User: Which surface of the target does this minibinder cover? The target is a bacterial protein of the translational machinery, possibly a single domain of it.

Target: MNNYVVWLDSKDAHIFSLKTTGIEKTHLKKSESDHHRTPKSDMHKDKNAEPYYHHLAERLKDADQVLLMGPGLAKTHFKDYLDSHEANTLAKKIIGIETVEKMTENQIMASARKFFKHYDLFNSPI

Starting binder: SLREEVRRQFEEFVREMRRRGFRAEWFFNGDSLYIFVRNDKLYLGMKAGLREAERALAELRRLVQ

Modelled complex:
């Protein structure tokens, strides 16, 4: 079973795999041309986040369950993206959303394991 | 108190979700709130601290429309 935890904000995603004892980490940046012919990106223009969310979704294609974490709206916007583009596939694998400030890697993993445990208990037939 | 206000809001929401045919549960674990809802088409859980609980509930309401 391929369980993932993704901590993300509008600029960076940190992908953690729970299937290995060693945490597999991937860091994905939303790249913007700060000094090119496009004006500058700003908070009002982050609707060009589709390449970022697309790349993130590609990294999660083998997921069985995904927990999204983060301090702001990016996790919810990514969920919206999946509902629009991956409604029958990856969108159904999102089992939860956790609002958190920045955390250490160990704190992320501890919080995620607790969340998956409660999720499993809620969905247990017992 | 904030905890009591959050409790009332989440109890009302879970009661409403159950009237709509969802299975729904919520609880505190320390200062964190967990809530889970499901029906035949949707599974979703959320975790938030007490200070973020009202915003988390608003997000959940939107996601379960």
């Amino acid at each position: 079973m391929n369980n993932y935890v993704v901590w993300l904000d509008s600029k960076d995603a940190h992908i953690f795999s729970l299937k290995t004892t060693g945490i597999e980490k991937t860091h994905l940046k939303k790249s913007e041309s700060d000094h090119h012919r496009t004006p500058k990106s700003d908070m009002h223009k982050d609707k060009n986040a589709e390449p970022y969310y697309h790349h993130l979704a590609e990294r999660l294609k083998d997921a069985d369950q995904v927990l999204l974490m983060g301090p702001g709206l990016a996790k919810t916007h990514f969920k919206d993206y999946l509902d629009s583009h991956e409604a029958n596939t990856l969108a159904k694998k999102i089992i939860g959303i956790e609002t958190v400030e920045k955390m250490t890697e160990n704190q992320i993993m501890a919080s995620a394991r607790k969340f998956f445990k409660h999720y499993d208990l809620f969905n247990s037939p017992i | 108190s904030l905890r009591e206000e959050v409790r009332r809001q989440f109890e009302e929401f879970v009661r409403e979700m159950r009237r709509r045919g969802f299975r729904a549960e919520w609880f505190f674990n320390g200062d964190s709130l967990y809530i889970f809802v499901r029906n035949d088409k949707l599974y979703l859980g959320m975790k938030a601290g007490l200070r973020e609980a009202e915003r988390a509930l608003a997000e959940l309401r939107r996601l379960v429309q």

Model: It covers an exposed strand and the helices beside it. The 65-residue binder pairs its third strand with the target's backbone from I95 to T99. Its first two strands lie against the target helix bearing F115, H118, Y119 and F122, while its second helix reaches the target helix bearing T76 and D80. All structures and effects on binding here are computed, with nothing measured in an experiment. Each mutant is built on, and compared with, the best design so far, called the template.

User: What does Y34F do?

Model: Y34F is far inferior by the score. Y34, on the binder's second strand, rests against target F115 and H118, and the mutant cannot be placed reliably. Only the hydroxyl is removed, which suggests that it matters, although the contacts do not show why.

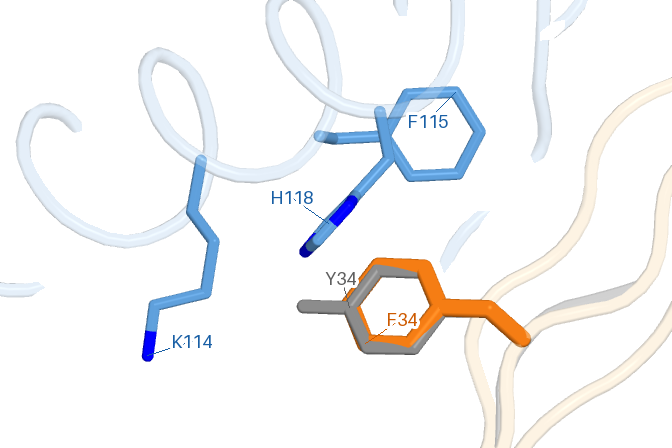
Y34F laid onto the template's pose, with the old side chain gray, the new one orange, and target K114, F115 and H118 blue. Dashes in these pictures mark polar contacts in a single prediction; the discussion ignores those that don't recur across predictions.

User: And adding a hydroxyl, with F36Y?

Model: By the score, this mutant is also far inferior. F36, on the same binder strand, nestles among target F115, H118, Y119 and F122. Tyrosine leaves the binding pose uncertain, perhaps because this aromatic cluster has neither room nor a partner for a hydroxyl.

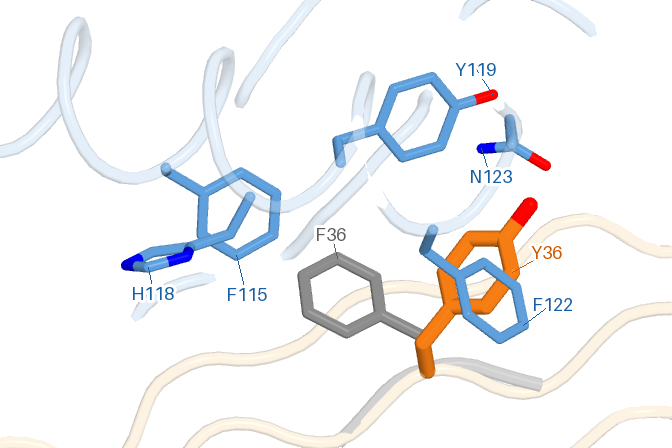
F36Y laid onto the template's pose, among target F115, H118, Y119 and F122.

User: How does F27K fare?

Model: It is inferior by the score. F27, on the binder's first strand, leans on target H118, and with lysine no dependable complex emerges. A flexible, charged chain is probably a poor replacement for a flat ring against histidine.

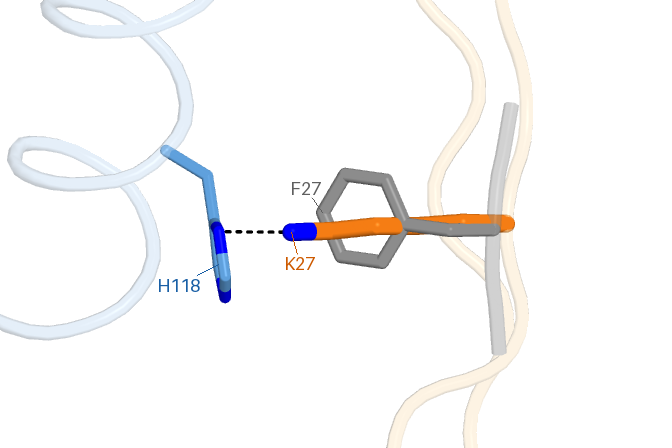
F27K beside target H118.

User: What about L44M?

Model: L44M is far superior by the score and becomes the template. On the binder's third strand, leucine only grazes target I94, I95 and G96, whereas methionine settles against target I97, plausibly because its unbranched chain reaches farther. Binder Y43 also shifts, leaving target N123 for I95 and F122 and hydrogen-bonding to the I95 backbone, while binder G45 loses its own bond there.

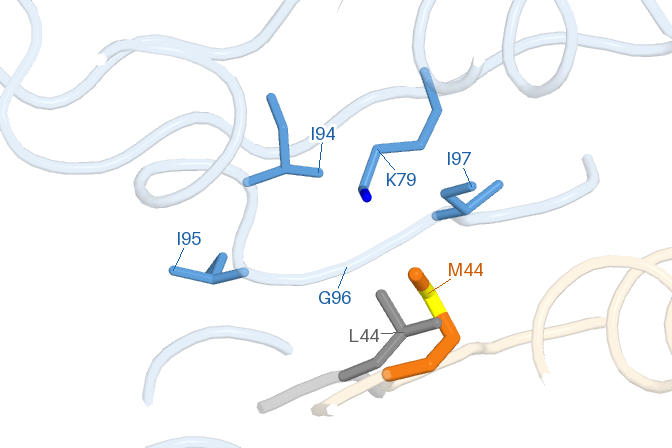
L44M with target I94, I95, G96 and I97.

User: What happens with N29D?

Model: The mutant is superior by the score, so D29 is carried forward with M44. This first-strand position keeps its hydrogen bond to target H118 and adds a salt bridge to target K114. Aspartate supplies a complementary charge with almost no change in shape, which likely explains the gain. Binder K47 also picks up a bond to the backbone of target S111.

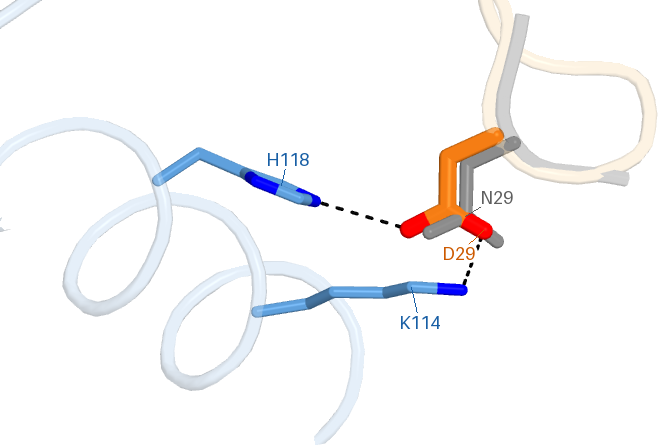
N29D with target K114 and H118.

User: Does reversing a charge with E52R matter?

Model: The score is about level, and the template stays. E52, on the binder's second helix, touches target T99 and lies near the like charge of target E101. Arginine keeps the contact and removes that pairing, so relieving the repulsion seems insufficient by itself.

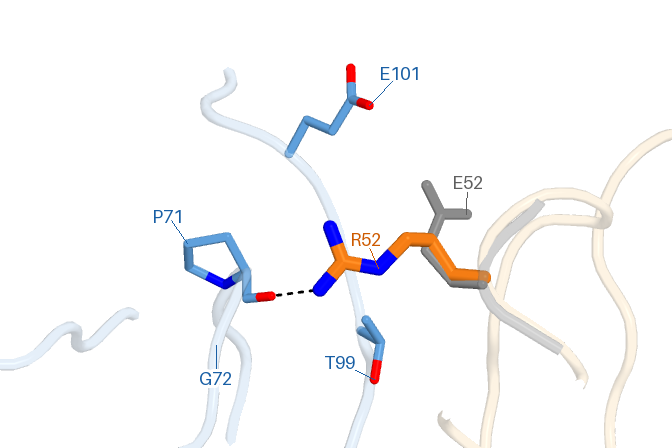
E52R near target T99 and E101.

User: And two substitutions together, Y34E+M46F?

Model: The pair is inferior by the score. Binder E34 touches and hydrogen-bonds to target H118 but gives up target F115, while F46, on the third strand, meets target I97 as methionine does. Among other shifts, binder D29 loses its bond to H118, and binder Y43 lets go of target I95. Uncovering F115 may be costly, but the two effects cannot be separated.

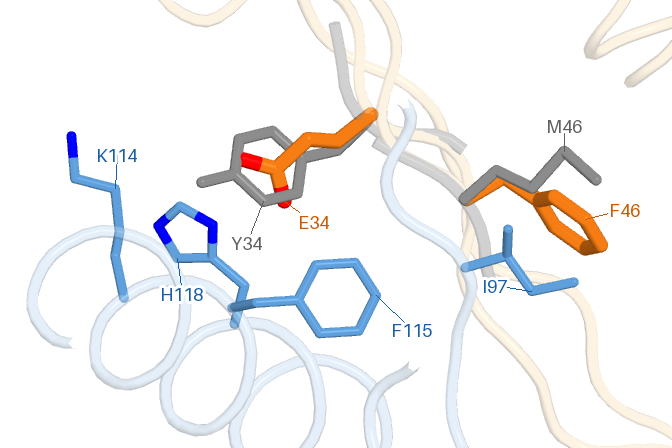
Y34E+M46F with target I97, K114, F115 and H118.

User: How about M46L+R62N?

Model: By the score it is inferior. Leucine barely reaches target I97, which M46 covers, and asparagine on the second helix drops the salt bridge from R62 to target D80. Binder M44 and E59 also lose touch with target I97 and T76, respectively. Either substitution could be responsible.

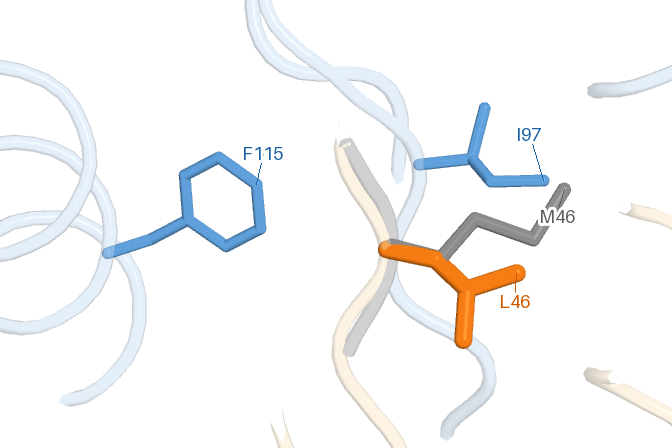
M46L beside target I97 and F115.

User: What does G45K give?

Model: A far inferior mutant by the score. Binder G45, in the third strand, makes a backbone hydrogen bond with target I97, and the lysine version finds no convincing position. There may be no space for a side chain where the strands pair.

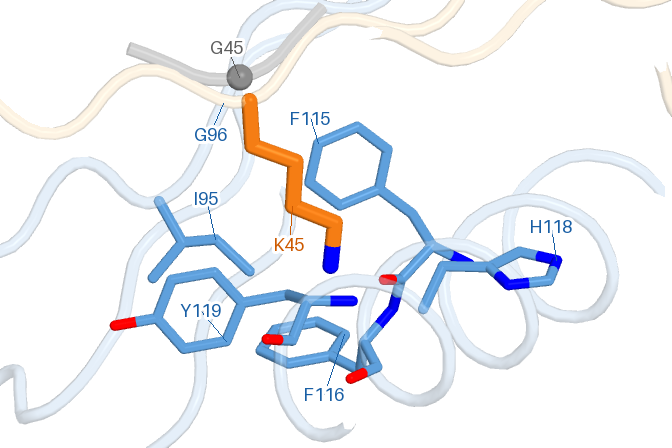
G45K laid onto the template's pose, near target I95, G96, F115 and Y119.

User: And K47L?

Model: K47L proves far inferior by the score. Like lysine, leucine on this third strand pairs with the backbone of target I97 and T99 and lies against target E98 and F115. It loses the salt bridge to E98 and the hydrogen bonds to target S111, and binder E59 leaves target T76. A purely hydrophobic group may be unwelcome beside E98 and S111.

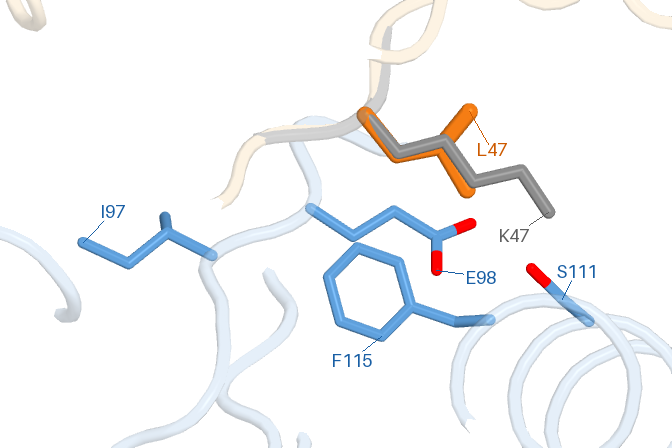
K47L with target I97, E98, S111 and F115.

User: Where does R38I land?

Model: It is far inferior to the template by the score. R38, on the binder's second strand, lies along target F122 and hydrogen-bonds to target N123, while isoleucine keeps only the packing. Binder Y43 and K47 also lose bonds to the target's backbone. Arginine's combination of a long stem and a polar tip appears to suit this spot.

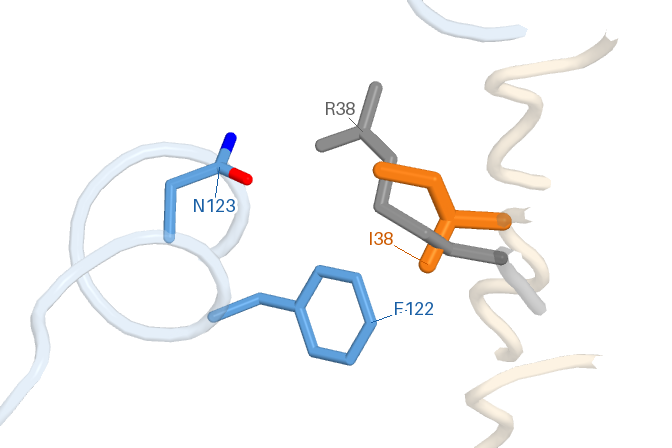
R38I beside target F122 and N123.

User: What about F36V?

Model: By the score, valine is far inferior. Phenylalanine's contacts with target F115, H118, Y119 and F122 give way to an uncertain pose. Valine is presumably too short to fill the cluster, and together with F36Y this points to a close fit for an unmodified phenyl ring.

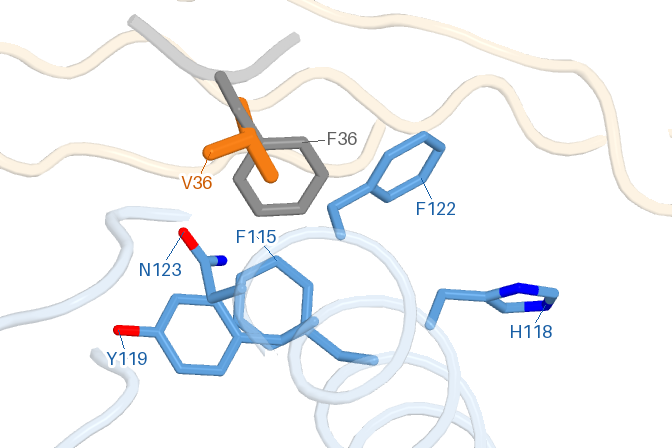
F36V among target F115, H118, Y119 and F122.

User: How does K47N compare?

Model: It roughly ties by the score, so the template keeps lysine. Asparagine preserves the backbone pairing and the packing on target E98 and F115, and binder Y34 gains a contact with target K114. It loses the same salt bridge and hydrogen bonds as leucine, so those losses alone cannot explain K47L. Polarity seems to matter more here than charge.

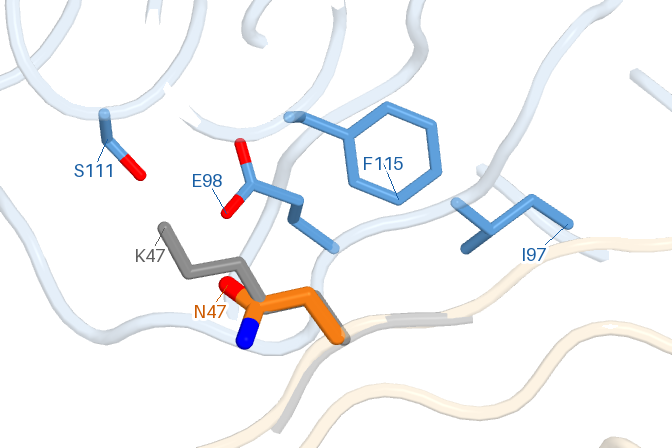
K47N with target I97, E98, S111 and F115.

User: And G45Y?

Model: That mutant is far inferior by the score. Glycine pairs with the backbone of target I97, but tyrosine yields no trustworthy arrangement. Since a charged chain and an aromatic ring fare alike, bulk is the likely problem.

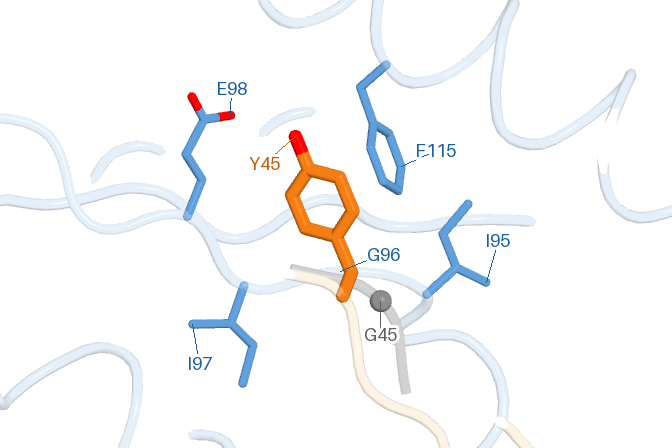
G45Y near target I95, G96, I97 and F115.

User: What comes of Y43R+E52L?

Model: It is superior by the score, and both substitutions enter the template. On the third strand, R43 keeps tyrosine's contact with target Y119 but not those with target I95 and F122. Binder L52 covers target V100 as well as T99 and removes the like charge near target E101. Binder G45 regains its backbone bond to I95, binder R55 meets T99, and binder M44 moves from target I97 to G96. Wider hydrophobic contact or fuller strand pairing could help, but neither substitution can take the credit alone.

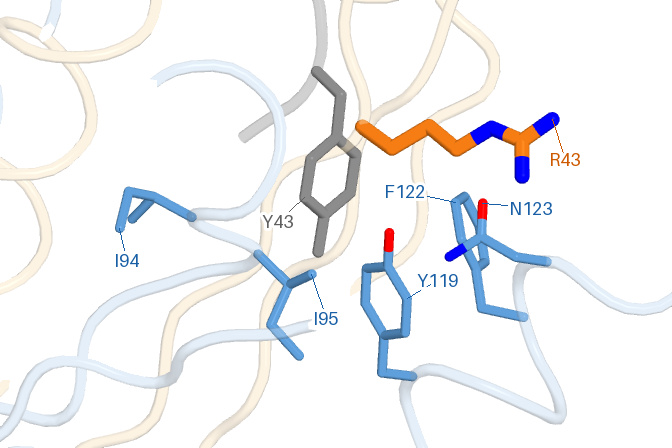
Y43R with target I95, Y119, F122 and N123.

User: Does L63I change anything?

Model: The score is much the same, and leucine stays. On the binder's second helix, isoleucine holds on to target K79 and I97 but misses target T76. Binder M44 gains target I94 as binder A56 loses target T99, so the small changes may balance.

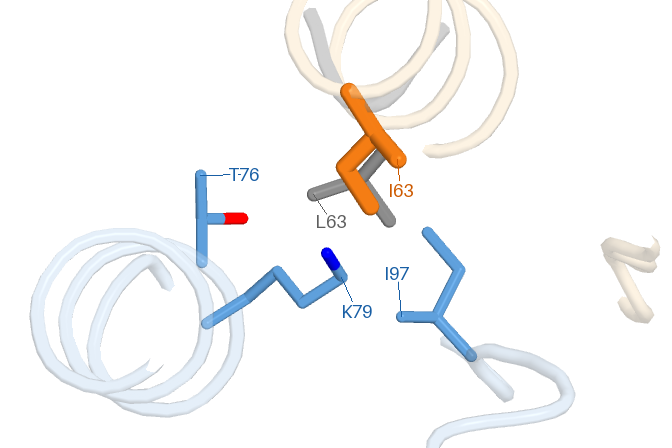
L63I with target T76, K79 and I97.

User: What about K47R?

Model: It is on a par with the template by the score and is not kept. Arginine retains the backbone pairing, the packing, the salt bridge to target E98 and one hydrogen bond to target S111. That fits a position open to several polar side chains.

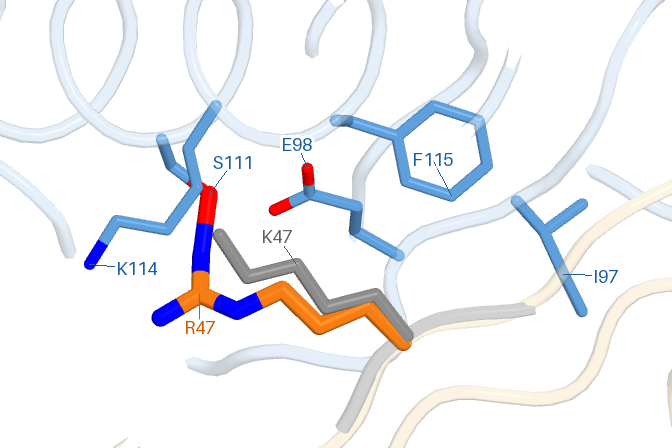
K47R with target E98, S111, K114 and F115.

User: And R62K?

Model: By the score there is little difference, so the template stands. Binder R62 forms a salt bridge with target D80, whereas lysine makes no lasting contact. The bridge therefore seems dispensable, hinting that M46L is the costlier half of M46L+R62N, though the template and the replacement differ.

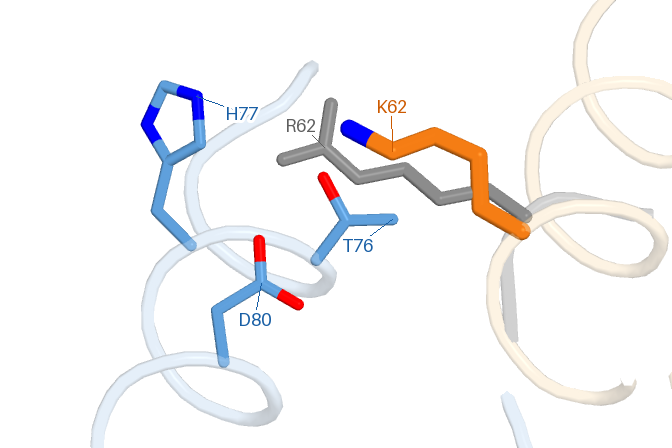
R62K near target T76, H77 and D80.

User: What does E59R do?

Model: E59R is far inferior by the score. From the binder's second helix, glutamate forms a salt bridge with target K75, touches target T76 and hydrogen-bonds to target T99. Arginine stays on T76, bonds to its backbone and pairs with target D80 instead. Binder R55, A56 and L63 lose contacts with target P71, T99 and T76, respectively, so the new bridge apparently cannot make up for a less well seated helix.

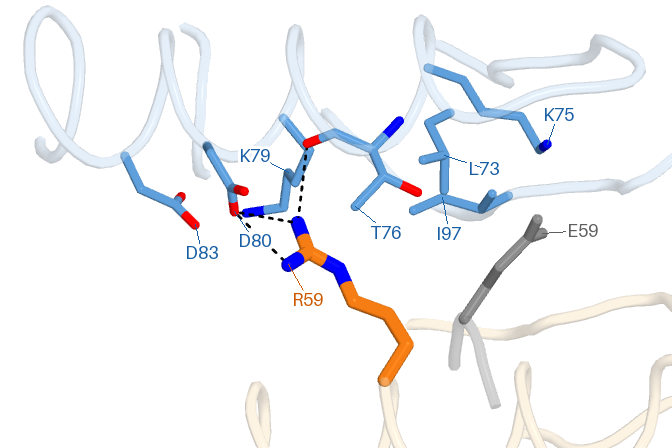
E59R with target K75, T76, K79 and D80.

User: Which design is best overall?

Model: The one carrying N29D+Y43R+L44M+E52L, which is far superior to the start by the score and has a confidently predicted interface.

Its sequence: SLREEVRRQFEEFVREMRRRGFRAEWFFDGDSLYIFVRNDKLRMGMKAGLRLAERALAELRRLVQ

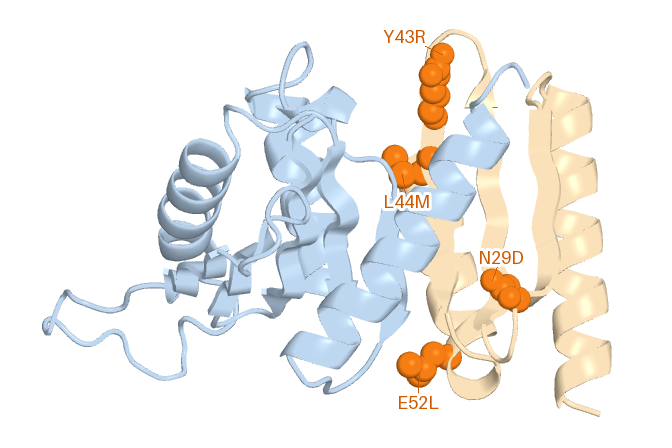
The whole final complex, with the target pale blue, the binder pale orange, and the side chains that differ from the start as orange spheres.

User: So what does this target want from a binder?

Model: The predictions favor a strand that pairs closely with the target from I95 to T99. On that binder strand they prefer glycine at 45, methionine at 44 and probably at 46, and a polar residue at 47, where lysine, arginine and asparagine all serve.

Against the target's aromatic helix, they favor rings at binder F27, Y34 and F36, bordered by polar groups: R38 toward target N123, and D29 near target K114 and H118. On the binder's second helix, they favor glutamate at 59, facing target K75 and T99, and leucine at 52 when it comes with R43 on the third strand. Binder positions 62 and 63 tolerate conservative swaps.

The changes to avoid, all predicted to weaken binding, are bulk at binder position 45, tyrosine or valine at 36, loss of the hydroxyl at 34, lysine at 27, branched hydrophobic residues at 38 or 47, and charge reversal at 59.